# Side-chain changes in a minibinder against an LprI-domain protein

The surface covered by the binder was largely helical: a hydrophobic patch of phenylalanine, isoleucine and tyrosine, bordered by charged side chains, and a short leucine–proline loop leading to a serine and a lysine. It belongs to a lysozyme inhibitor LprI N-terminal domain-containing protein from Gammaproteobacteria.

Target sequence: MIKLLLLVTTFSAFSLSATEACDQKTLSKVEYMQCLDQQLEQSKRELTTWENNHLFKLEEQASSTGRQDGLKLFNKARQTFALYTEQDCRWQFIGQLPDSKTAGAYYKQCQLYHIKQRIELLKQVHAKPQ

Starting minibinder, 89 residues: SQAEFERLRDLYADEIERIGRRPDLSMDDAIEIEELLEEMAEELGVTDPTTRNRLHGRLADLVAVPKDSPPEVYARAVDNLLDAVRSVS

In silico complex, binder last:
């Protein structure tokens, strides 16, 4: 991520002011956690959709070329992303304890951030000219 | 009363045990346990920072168990958490 210049934009992401659906300042704790769960479930479904779009194309390429390299590396990248995301978000959960009011939210916010960034990358790769 | 305190504490411990003994415990399960620890502390008037840090430390230990760990490592972490909960006084 590019992004020493984009660190400034990631500071903007810290506000989560772009979270039009999940505003921690205006929602009760229960409503906020429900909102994060809904966004997380939606983002997981969207991630699966974009992963499947790439897998379909990679399977076609493997069949037409006889080469499995792209497909294998994409599947390894999916597995690595899932493992990295889980560990990174568990680390942030633990770091908030004993502040129980924020620990669960930090975990879910972390999950949502990583999944949305992965979706953005997969969309960007999909949209590249031939 | 002390007997009532211990009864309520042990009801929370039982619920935490039910969740912690689930196969393939998820982070949603861990968050549920954390919420129960907070509910217990509020209901029982447990405000002592040392006690709260001990309880949350055991939860952190549970969450830190690597996913490929043997089941007995996970079970030990749950046991340690329940021991801490059942020791609250």
């Amino acid at each position: 991520m590019i992004k020493l210049l984009l660190l400034v934009t990631t500071f903007s992401a810290f506000s989560l002011s772009a979270t039009e659906a999940c505003d921690q300042k205006t929602l009760s704790k229960v409503e906020y956690m429900q909102c994060l769960d809904q966004q997380l479930e939606q983002s997981k479904r969207e991630l699966t959709t974009w992963e499947n779009n790439h897998l379909f194309k990679l399977e076609e390429q493997a069949s037409s070329t006889g080469r499995q390299d792209g497909l294998k590396l994409f599947n390894k990248a999916r597995q690595t992303f899932a493992l990295y995301t889980e560990q990174d978000c568990r680390w942030q959960f633990i770091g908030q304890l004993p502040d129980s009011k924020t620990a669960g939210a930090y975990y879910k916010q972390c999950q949502l951030y990583h999944i949305k960034q992965r979706i953005e990358l997969l969309k960007q790769v999909h949209a590249k000219p031939q | 009363s002390q007997a009532e305190f211990e009864r309520l504490r042990d009801l929370y411990a039982d619920e935490i045990e039910r969740i912690g003994r689930r196969p393939d415990l998820s982070m949603d399960d861990a968050i549920e346990i954390e919420e129960l620890l907070e509910e217990m502390a509020e209901e029982l008037g447990v405000t002592d920072p040392t006690t709260r840090n001990r309880l949350h430390g055991r939860l952190a230990d549970l969450v830190a168990v690597p996913k490929d760990s043997p089941p007995e490592v996970y079970a030990r972490a749950v046991d340690n958490l329940l021991d801490a909960v059942r020791s609250v006084s």

Every structure and effect described here came from computational prediction, and none was measured.

The binder lay across this surface with its second and third helices. From helix 2, Met27 rested among the target's Arg90, Phe93 and Tyr107, Ile31 covered Gly104, and Glu34 and Glu38 both hydrogen-bonded to Ser100. Binder Asp28 formed a salt bridge with target Lys108, though it also lay near the target's Asp37. From helix 3, His56 met the target's Leu97 and Pro98, Ala60 touched Ile94, and Val63 sat against Arg90, Phe93 and Ile94. Each trial was built on, and compared with, the best design so far, called the template.

## Trial 1: Glu34→Gly

In the Glu34→Gly variant, the binder's predicted hold on the target was stronger. The glutamate had leaned against target Ser100 and hydrogen-bonded to it, whereas glycine made a hydrogen bond through its backbone. Binder Glu38 lost its packing against the same serine. Removing a long, charged side chain may have let helix 2 settle more comfortably here. This variant became the template.

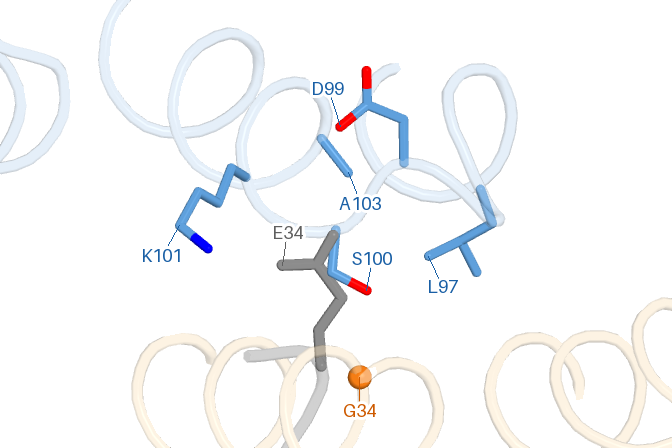
Glu34→Gly, with the old residue in gray, the new in orange, and target Leu97, Asp99, Ser100, Lys101 and Ala103 in blue. Here and below, any dashes link polar atoms that lie close in one sampled model; the description keeps to bonds found in a majority of the models.

## Trial 2: Glu35→Phe/Arg52→Ile

When Glu35→Phe/Arg52→Ile was introduced, predicted binding improved. On helix 2, Glu35 had only grazed target Ser100 and Lys101, and phenylalanine lay against both. On helix 3, Arg52 had made no lasting contact, and isoleucine reached target Pro98. Binder Glu38 also regained its packing against Ser100. Both mutations added nonpolar contact, so this trial alone could not apportion the credit. Both were carried forward.

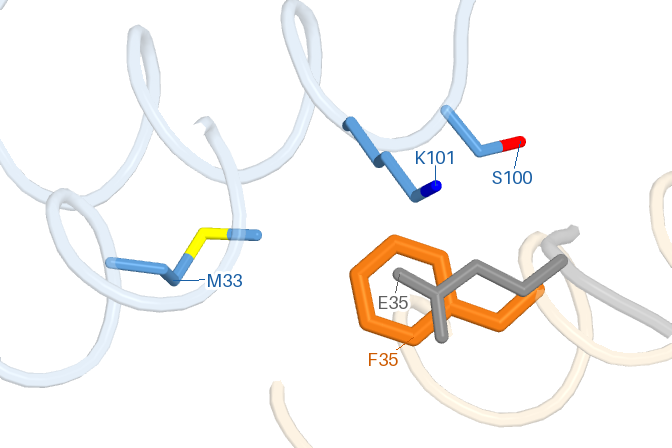
Glu35→Phe beside target Met33, Ser100 and Lys101.

## Trial 3: Met27→Ala/Val65→His

Predicted affinity after Met27→Ala/Val65→His was greatly reduced. Met27 had engaged target Arg90, Phe93 and Tyr107, while Val65, in a binder loop, only brushed Arg90. The variant could not be placed reliably on the target, leaving no new contacts to examine. Loss of the methionine's packing seemed the likelier cause, although the two mutations were confounded. Neither was kept.

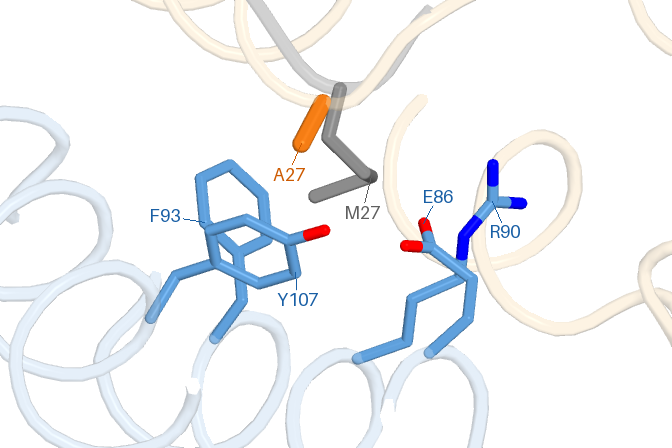
Met27→Ala with target Glu86, Arg90, Phe93 and Tyr107.

## Trial 4: Val63→Leu

Val63→Leu severely compromised the modelled affinity. In the template, this helix 3 valine fitted against target Arg90, Phe93 and Ile94. Leucine retained Phe93 and Ile94 and made a backbone hydrogen bond to Arg90, but no longer packed against the arginine. The site probably suited a compact, β-branched side chain better than a longer one of similar chemistry. Valine stayed.

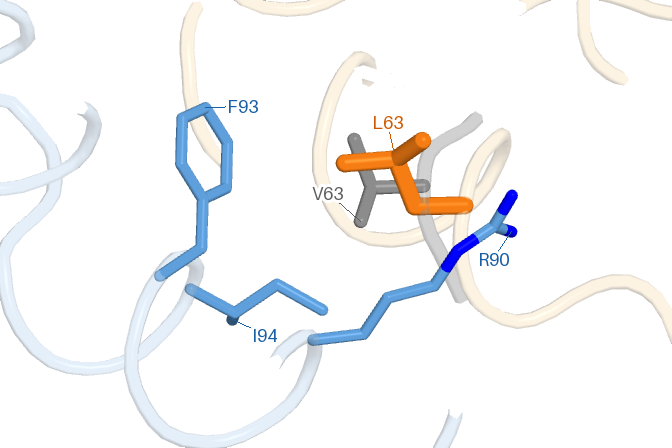
Val63→Leu with target Arg90, Phe93 and Ile94.

## Trial 5: His56→Tyr

With His56→Tyr, the binder's computed grip was about the same. The helix 3 histidine touched only target Pro98 in the template, and tyrosine extended the contact to Leu97. Meanwhile, binder Glu38 lost its packing against target Ser100 and its hydrogen bond to that residue's backbone. The gain and the losses may have cancelled, and the template kept histidine.

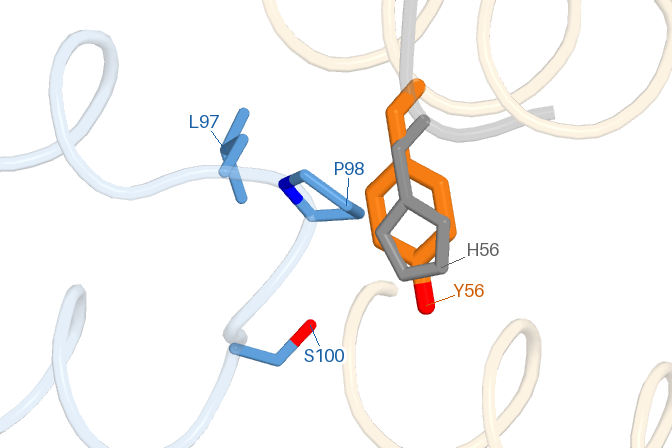
His56→Tyr beside target Leu97, Pro98 and Ser100.

## Trial 6: Ala60→Val

Putting Ala60→Val into the template weakened predicted binding. Either side chain at this helix 3 position touched target Ile94, so the contacts did not explain the difference. One possibility is that alanine already filled the available space and the extra methyl groups held the helix away. Alanine was retained.

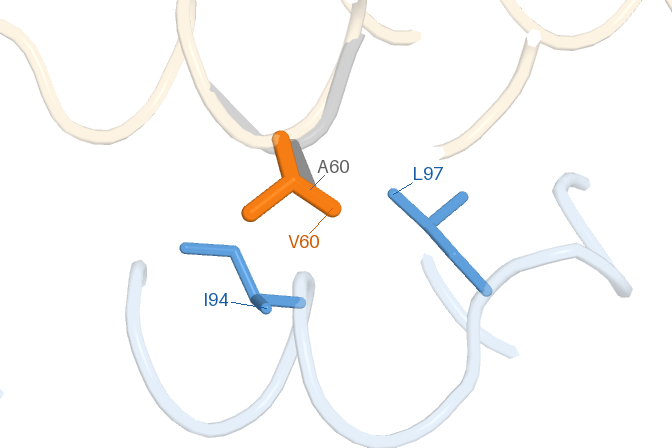
Ala60→Val with target Ile94 and Leu97.

## Trial 7: Met27→Lys/Phe35→Ile

After Met27→Lys/Phe35→Ile, expected affinity fell steeply. The template had Met27 against target Arg90, Phe93 and Tyr107, and Phe35 against Ser100 and Lys101, but the variant gave no trustworthy bound arrangement. Lysine would bring a positive charge into a largely nonpolar site beside an arginine, a plausible penalty that this pair could not isolate. The template was unchanged.

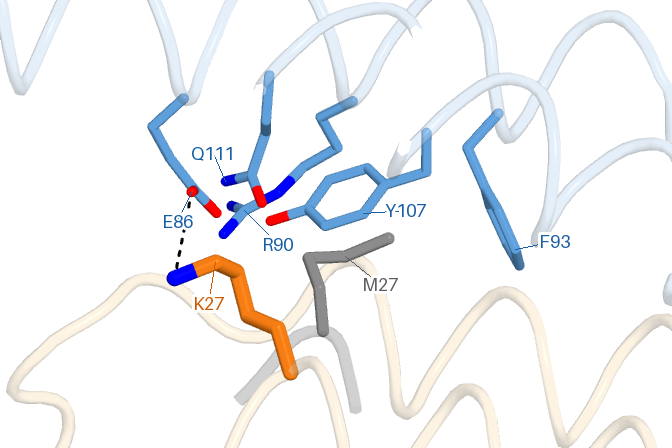
Met27→Lys with target Glu86, Arg90, Phe93, Tyr107 and Gln111.

## Trial 8: Ile31→Arg/Ala64→Gly

The Ile31→Arg/Ala64→Gly variant was predicted to hold the target far more weakly. Ile31, on helix 2, had covered target Phe93 and Gly104, and Ala64, on helix 3, had made glancing contact with Ile94. The variant's position on the target was uncertain. Arginine may have been too long and polar for the surface over Gly104, and glycine may have loosened helix 3. Neither mutation was tested alone, and both were dropped.

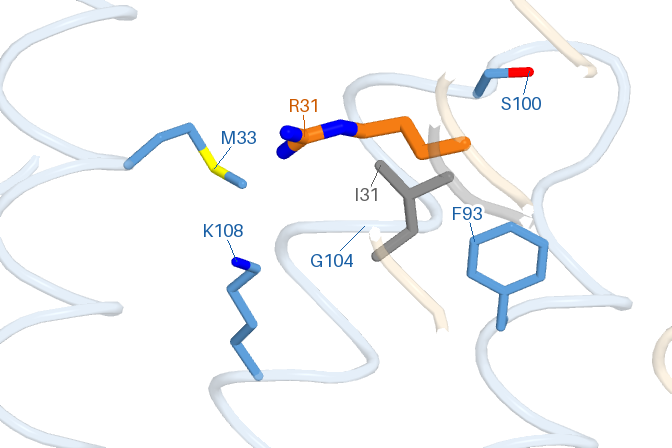
Ile31→Arg with target Met33, Phe93, Ser100, Gly104 and Lys108.

## Trial 9: Phe35→Glu

When Phe35→Glu restored the starting residue, modelled binding was essentially unchanged. Glutamate gave up the ring's contact with target Ser100 but lay along Lys101 and formed a salt bridge with it. Binder Glu38 lost its packing against Ser100. Because this variant matched the template with Ile52 and without Phe35, the gain in trial 2 probably came mainly from Arg52→Ile. The template kept Phe35.

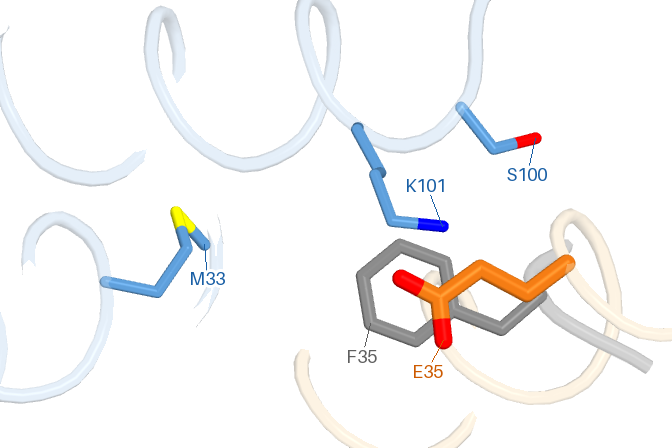
Phe35→Glu beside target Met33, Ser100 and Lys101.

## Trial 10: Met27→Gln

Computed affinity after Met27→Gln was much lower. Glutamine still touched target Tyr107 but lost Arg90 and Phe93. Elsewhere, binder Ile31 reached Tyr107, and binder Glu38 traded its packing against target Ser100 for a salt bridge with Lys101. Glutamine is close to methionine in length, so its polar amide was probably a poor substitute for the thioether against an aromatic surface. The mutation was not kept.

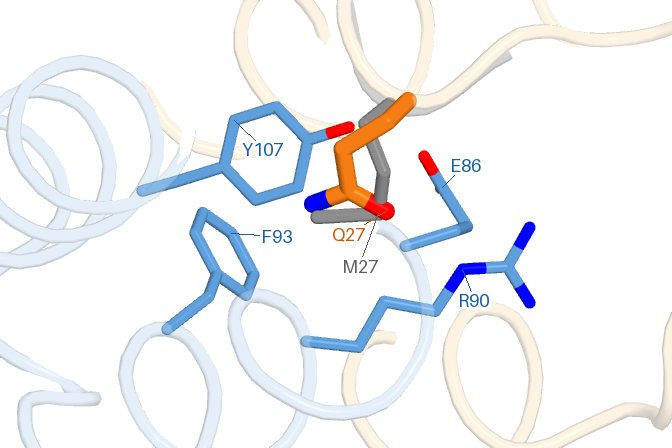
Met27→Gln with target Glu86, Arg90, Phe93 and Tyr107.

## Trial 11: Phe35→Tyr

Phe35→Tyr left predicted affinity effectively unaltered. Tyrosine lay against target Ser100 and Lys101 as phenylalanine had, and binder Glu38 gained a salt bridge with Lys101. Neither the added hydroxyl nor the ion pair brought an evident benefit, as might be expected at a solvent-exposed edge. Phenylalanine remained.

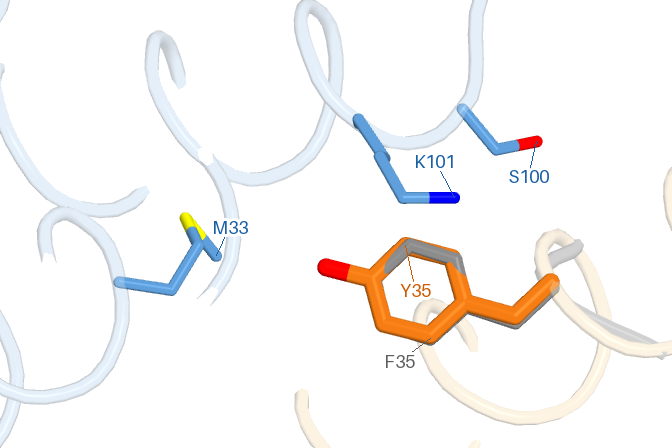
Phe35→Tyr beside target Met33, Ser100 and Lys101.

## Trial 12: Met27→Ala

With Met27→Ala alone, the binder's predicted hold was far weaker. Of the methionine's partners, alanine kept only target Tyr107. Other binder residues picked up contacts: Leu25 made a backbone hydrogen bond to target Arg90, Ala30 met Phe93, and Ile31 reached Lys108. These evidently did not replace the missing side chain, and the variant was set aside. Shortening Met27 was thus sufficient for a large loss like that in trial 3, though the effect of Val65→His remained unknown.

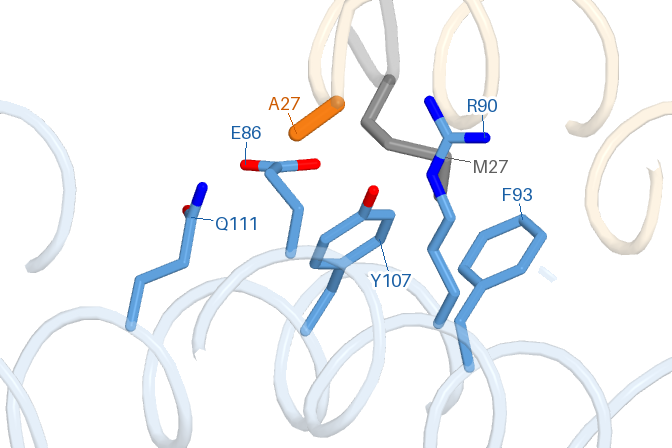
Met27→Ala with target Glu86, Arg90, Phe93, Tyr107 and Gln111.

## Trial 13: Phe35→Leu

Introducing Phe35→Leu left computed binding about where it was. Leucine preserved the contacts with target Ser100 and Lys101, suggesting that an aliphatic side chain covered this spot as adequately as an aromatic ring. The template did not change.

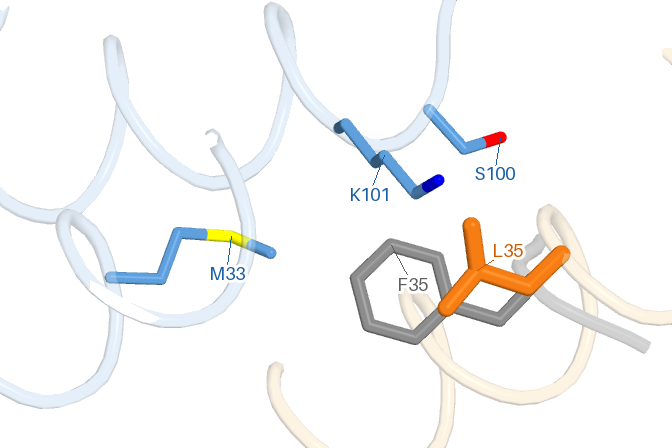
Phe35→Leu beside target Met33, Ser100 and Lys101.

## Trial 14: Leu59→Phe

Affinity after Leu59→Phe was predicted to drop sharply. The helix 3 leucine had rested against target Leu97, and phenylalanine reached Phe93 as well. Binder Glu38 gained a salt bridge with target Lys101, but binder Ala60 came away from Ile94. The larger ring may have wedged helix 3 off the hydrophobic patch, costing more than its new contact returned. Leucine stayed.

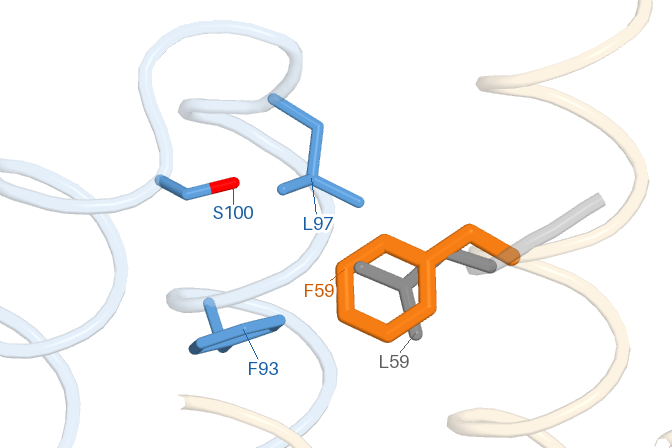
Leu59→Phe with target Phe93, Leu97 and Ser100.

## Trial 15: Met27→Tyr

Met27→Tyr badly compromised the expected affinity. No dependable complex emerged, so the fate of the methionine's contacts with target Arg90, Phe93 and Tyr107 could not be followed. A broad, rigid ring presumably could not fit where the flexible methionine had lain. The mutation was discarded.

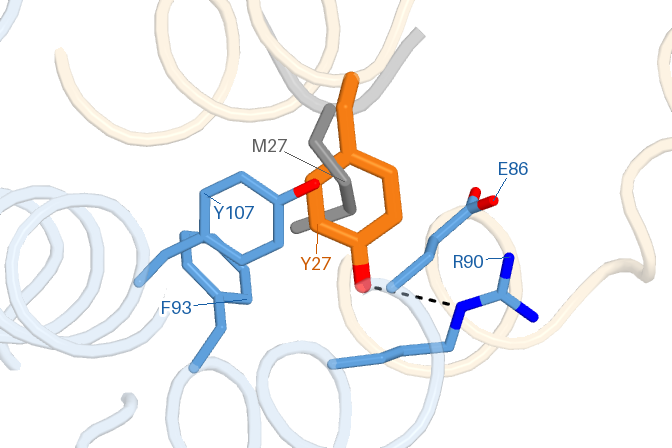
Met27→Tyr with target Glu86, Arg90, Phe93 and Tyr107.

## Trial 16: Met27→Leu

In the Met27→Leu variant, the modelled hold on the target was much weaker. Leucine nevertheless touched the same target residues, Arg90, Phe93 and Tyr107. Binder Glu38 even gained a salt bridge with target Lys101, and binder Asp28 was no longer close to the like charge of target Asp37. These contacts did not account for the loss. Together with the other replacements, the result suggested that the site favored methionine's slender, unbranched shape as well as its hydrophobicity. Met27 was retained.

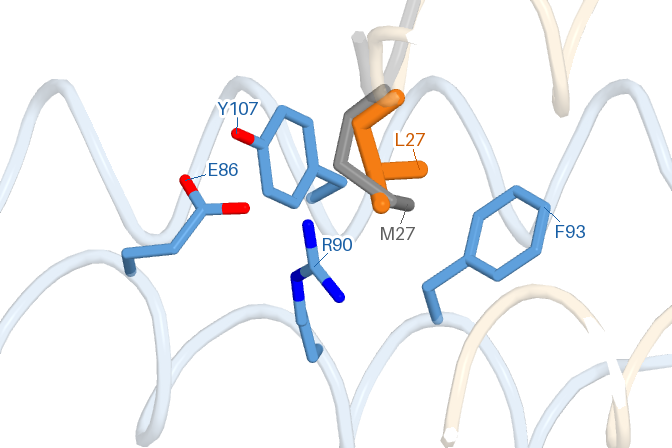
Met27→Leu with target Glu86, Arg90, Phe93 and Tyr107.

## Trial 17: Glu38→Asp

When Glu38→Asp was introduced, predicted binding improved. The helix 2 glutamate had lain against target Ser100 and hydrogen-bonded to its side chain and backbone, but it also sat near the negative charge of target Asp99. The shorter aspartate kept a hydrogen bond to Ser100 without that close approach. Relief of the repulsion may have outweighed the lost contacts. This variant became the template.

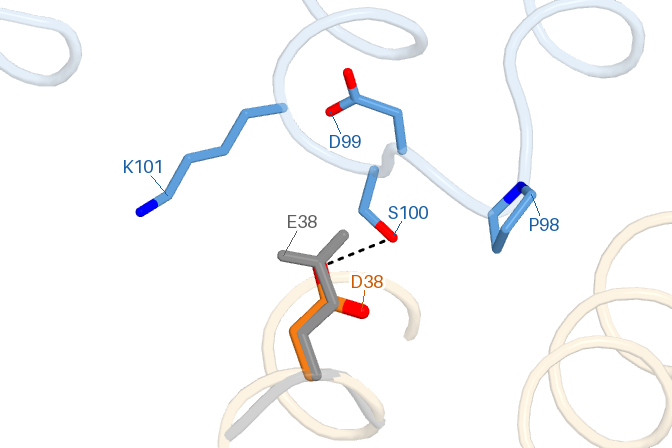
Glu38→Asp with target Pro98, Asp99, Ser100 and Lys101.

## Trial 18: Phe35→Ile

Phe35→Ile left the computed affinity largely unaltered. Isoleucine stayed against target Lys101 but lost Ser100. Binder Asp38 added a hydrogen bond to the Ser100 backbone, and binder Leu59 reached target Phe93. As with the other replacements at position 35, the local rearrangement seemed to matter little, and phenylalanine was kept.

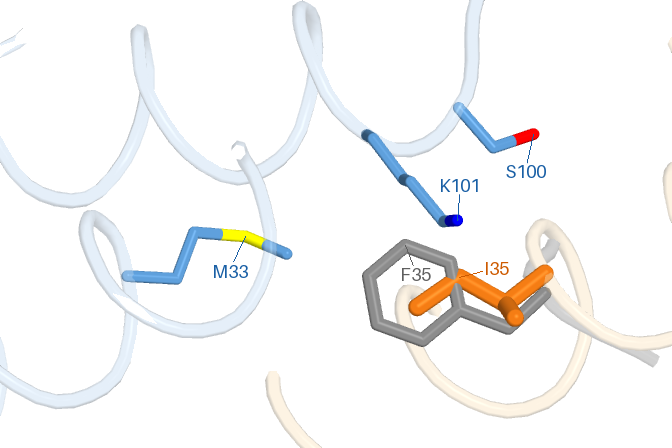
Phe35→Ile beside target Met33, Ser100 and Lys101.

## Glu34→Gly/Glu35→Phe/Glu38→Asp/Arg52→Ile

The best design in the series was that of trial 17. It was predicted to bind far better than the start, and its interface was modelled with confidence.

Final sequence: SQAEFERLRDLYADEIERIGRRPDLSMDDAIEIGFLLDEMAEELGVTDPTTINRLHGRLADLVAVPKDSPPEVYARAVDNLLDAVRSVS

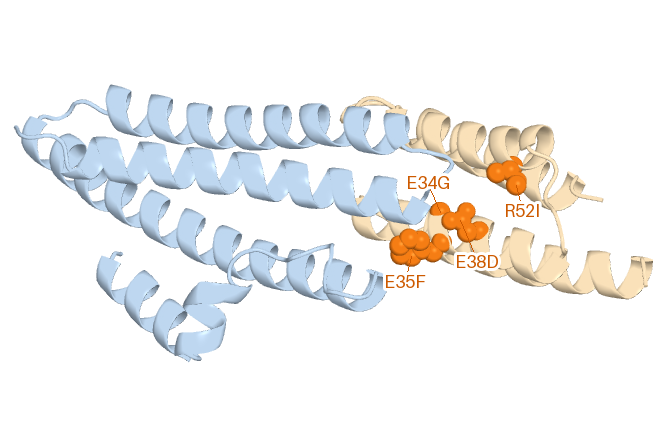
The whole final complex, with the target in pale blue, the binder in pale orange, and side chains that differ from the start as orange spheres.

## What the predictions favored for this target

The predictions favored a closely fitted nonpolar core over target Phe93, Ile94, Leu97 and Tyr107 and the side chain of Arg90. Binder position 27 called for methionine, since alanine, glutamine, leucine and tyrosine each caused a large predicted loss. On helix 3, Leu59, Ala60 and Val63 were each preferred to the larger residue tried. Ile31 covered target Phe93 and Gly104 and appeared worth keeping, although it was changed only as part of a pair.

Around the target's Pro98, Asp99 and Ser100, the favored binder residues were glycine at 34, aspartate at 38 and isoleucine at 52. These supplied hydrogen bonds to the serine from the backbone or a short side chain, and nonpolar contact with the proline. Binder position 35 was permissive, with phenylalanine, tyrosine, leucine, isoleucine and glutamate faring about equally, and position 56 accepted histidine or tyrosine.

The predictions argued against replacing binder Met27, adding bulk at 59, 60 or 63, and extending a carboxylate toward target Asp99. They gave little reason to pursue salt bridges to target Lys101, which appeared in several variants without any predicted gain in binding.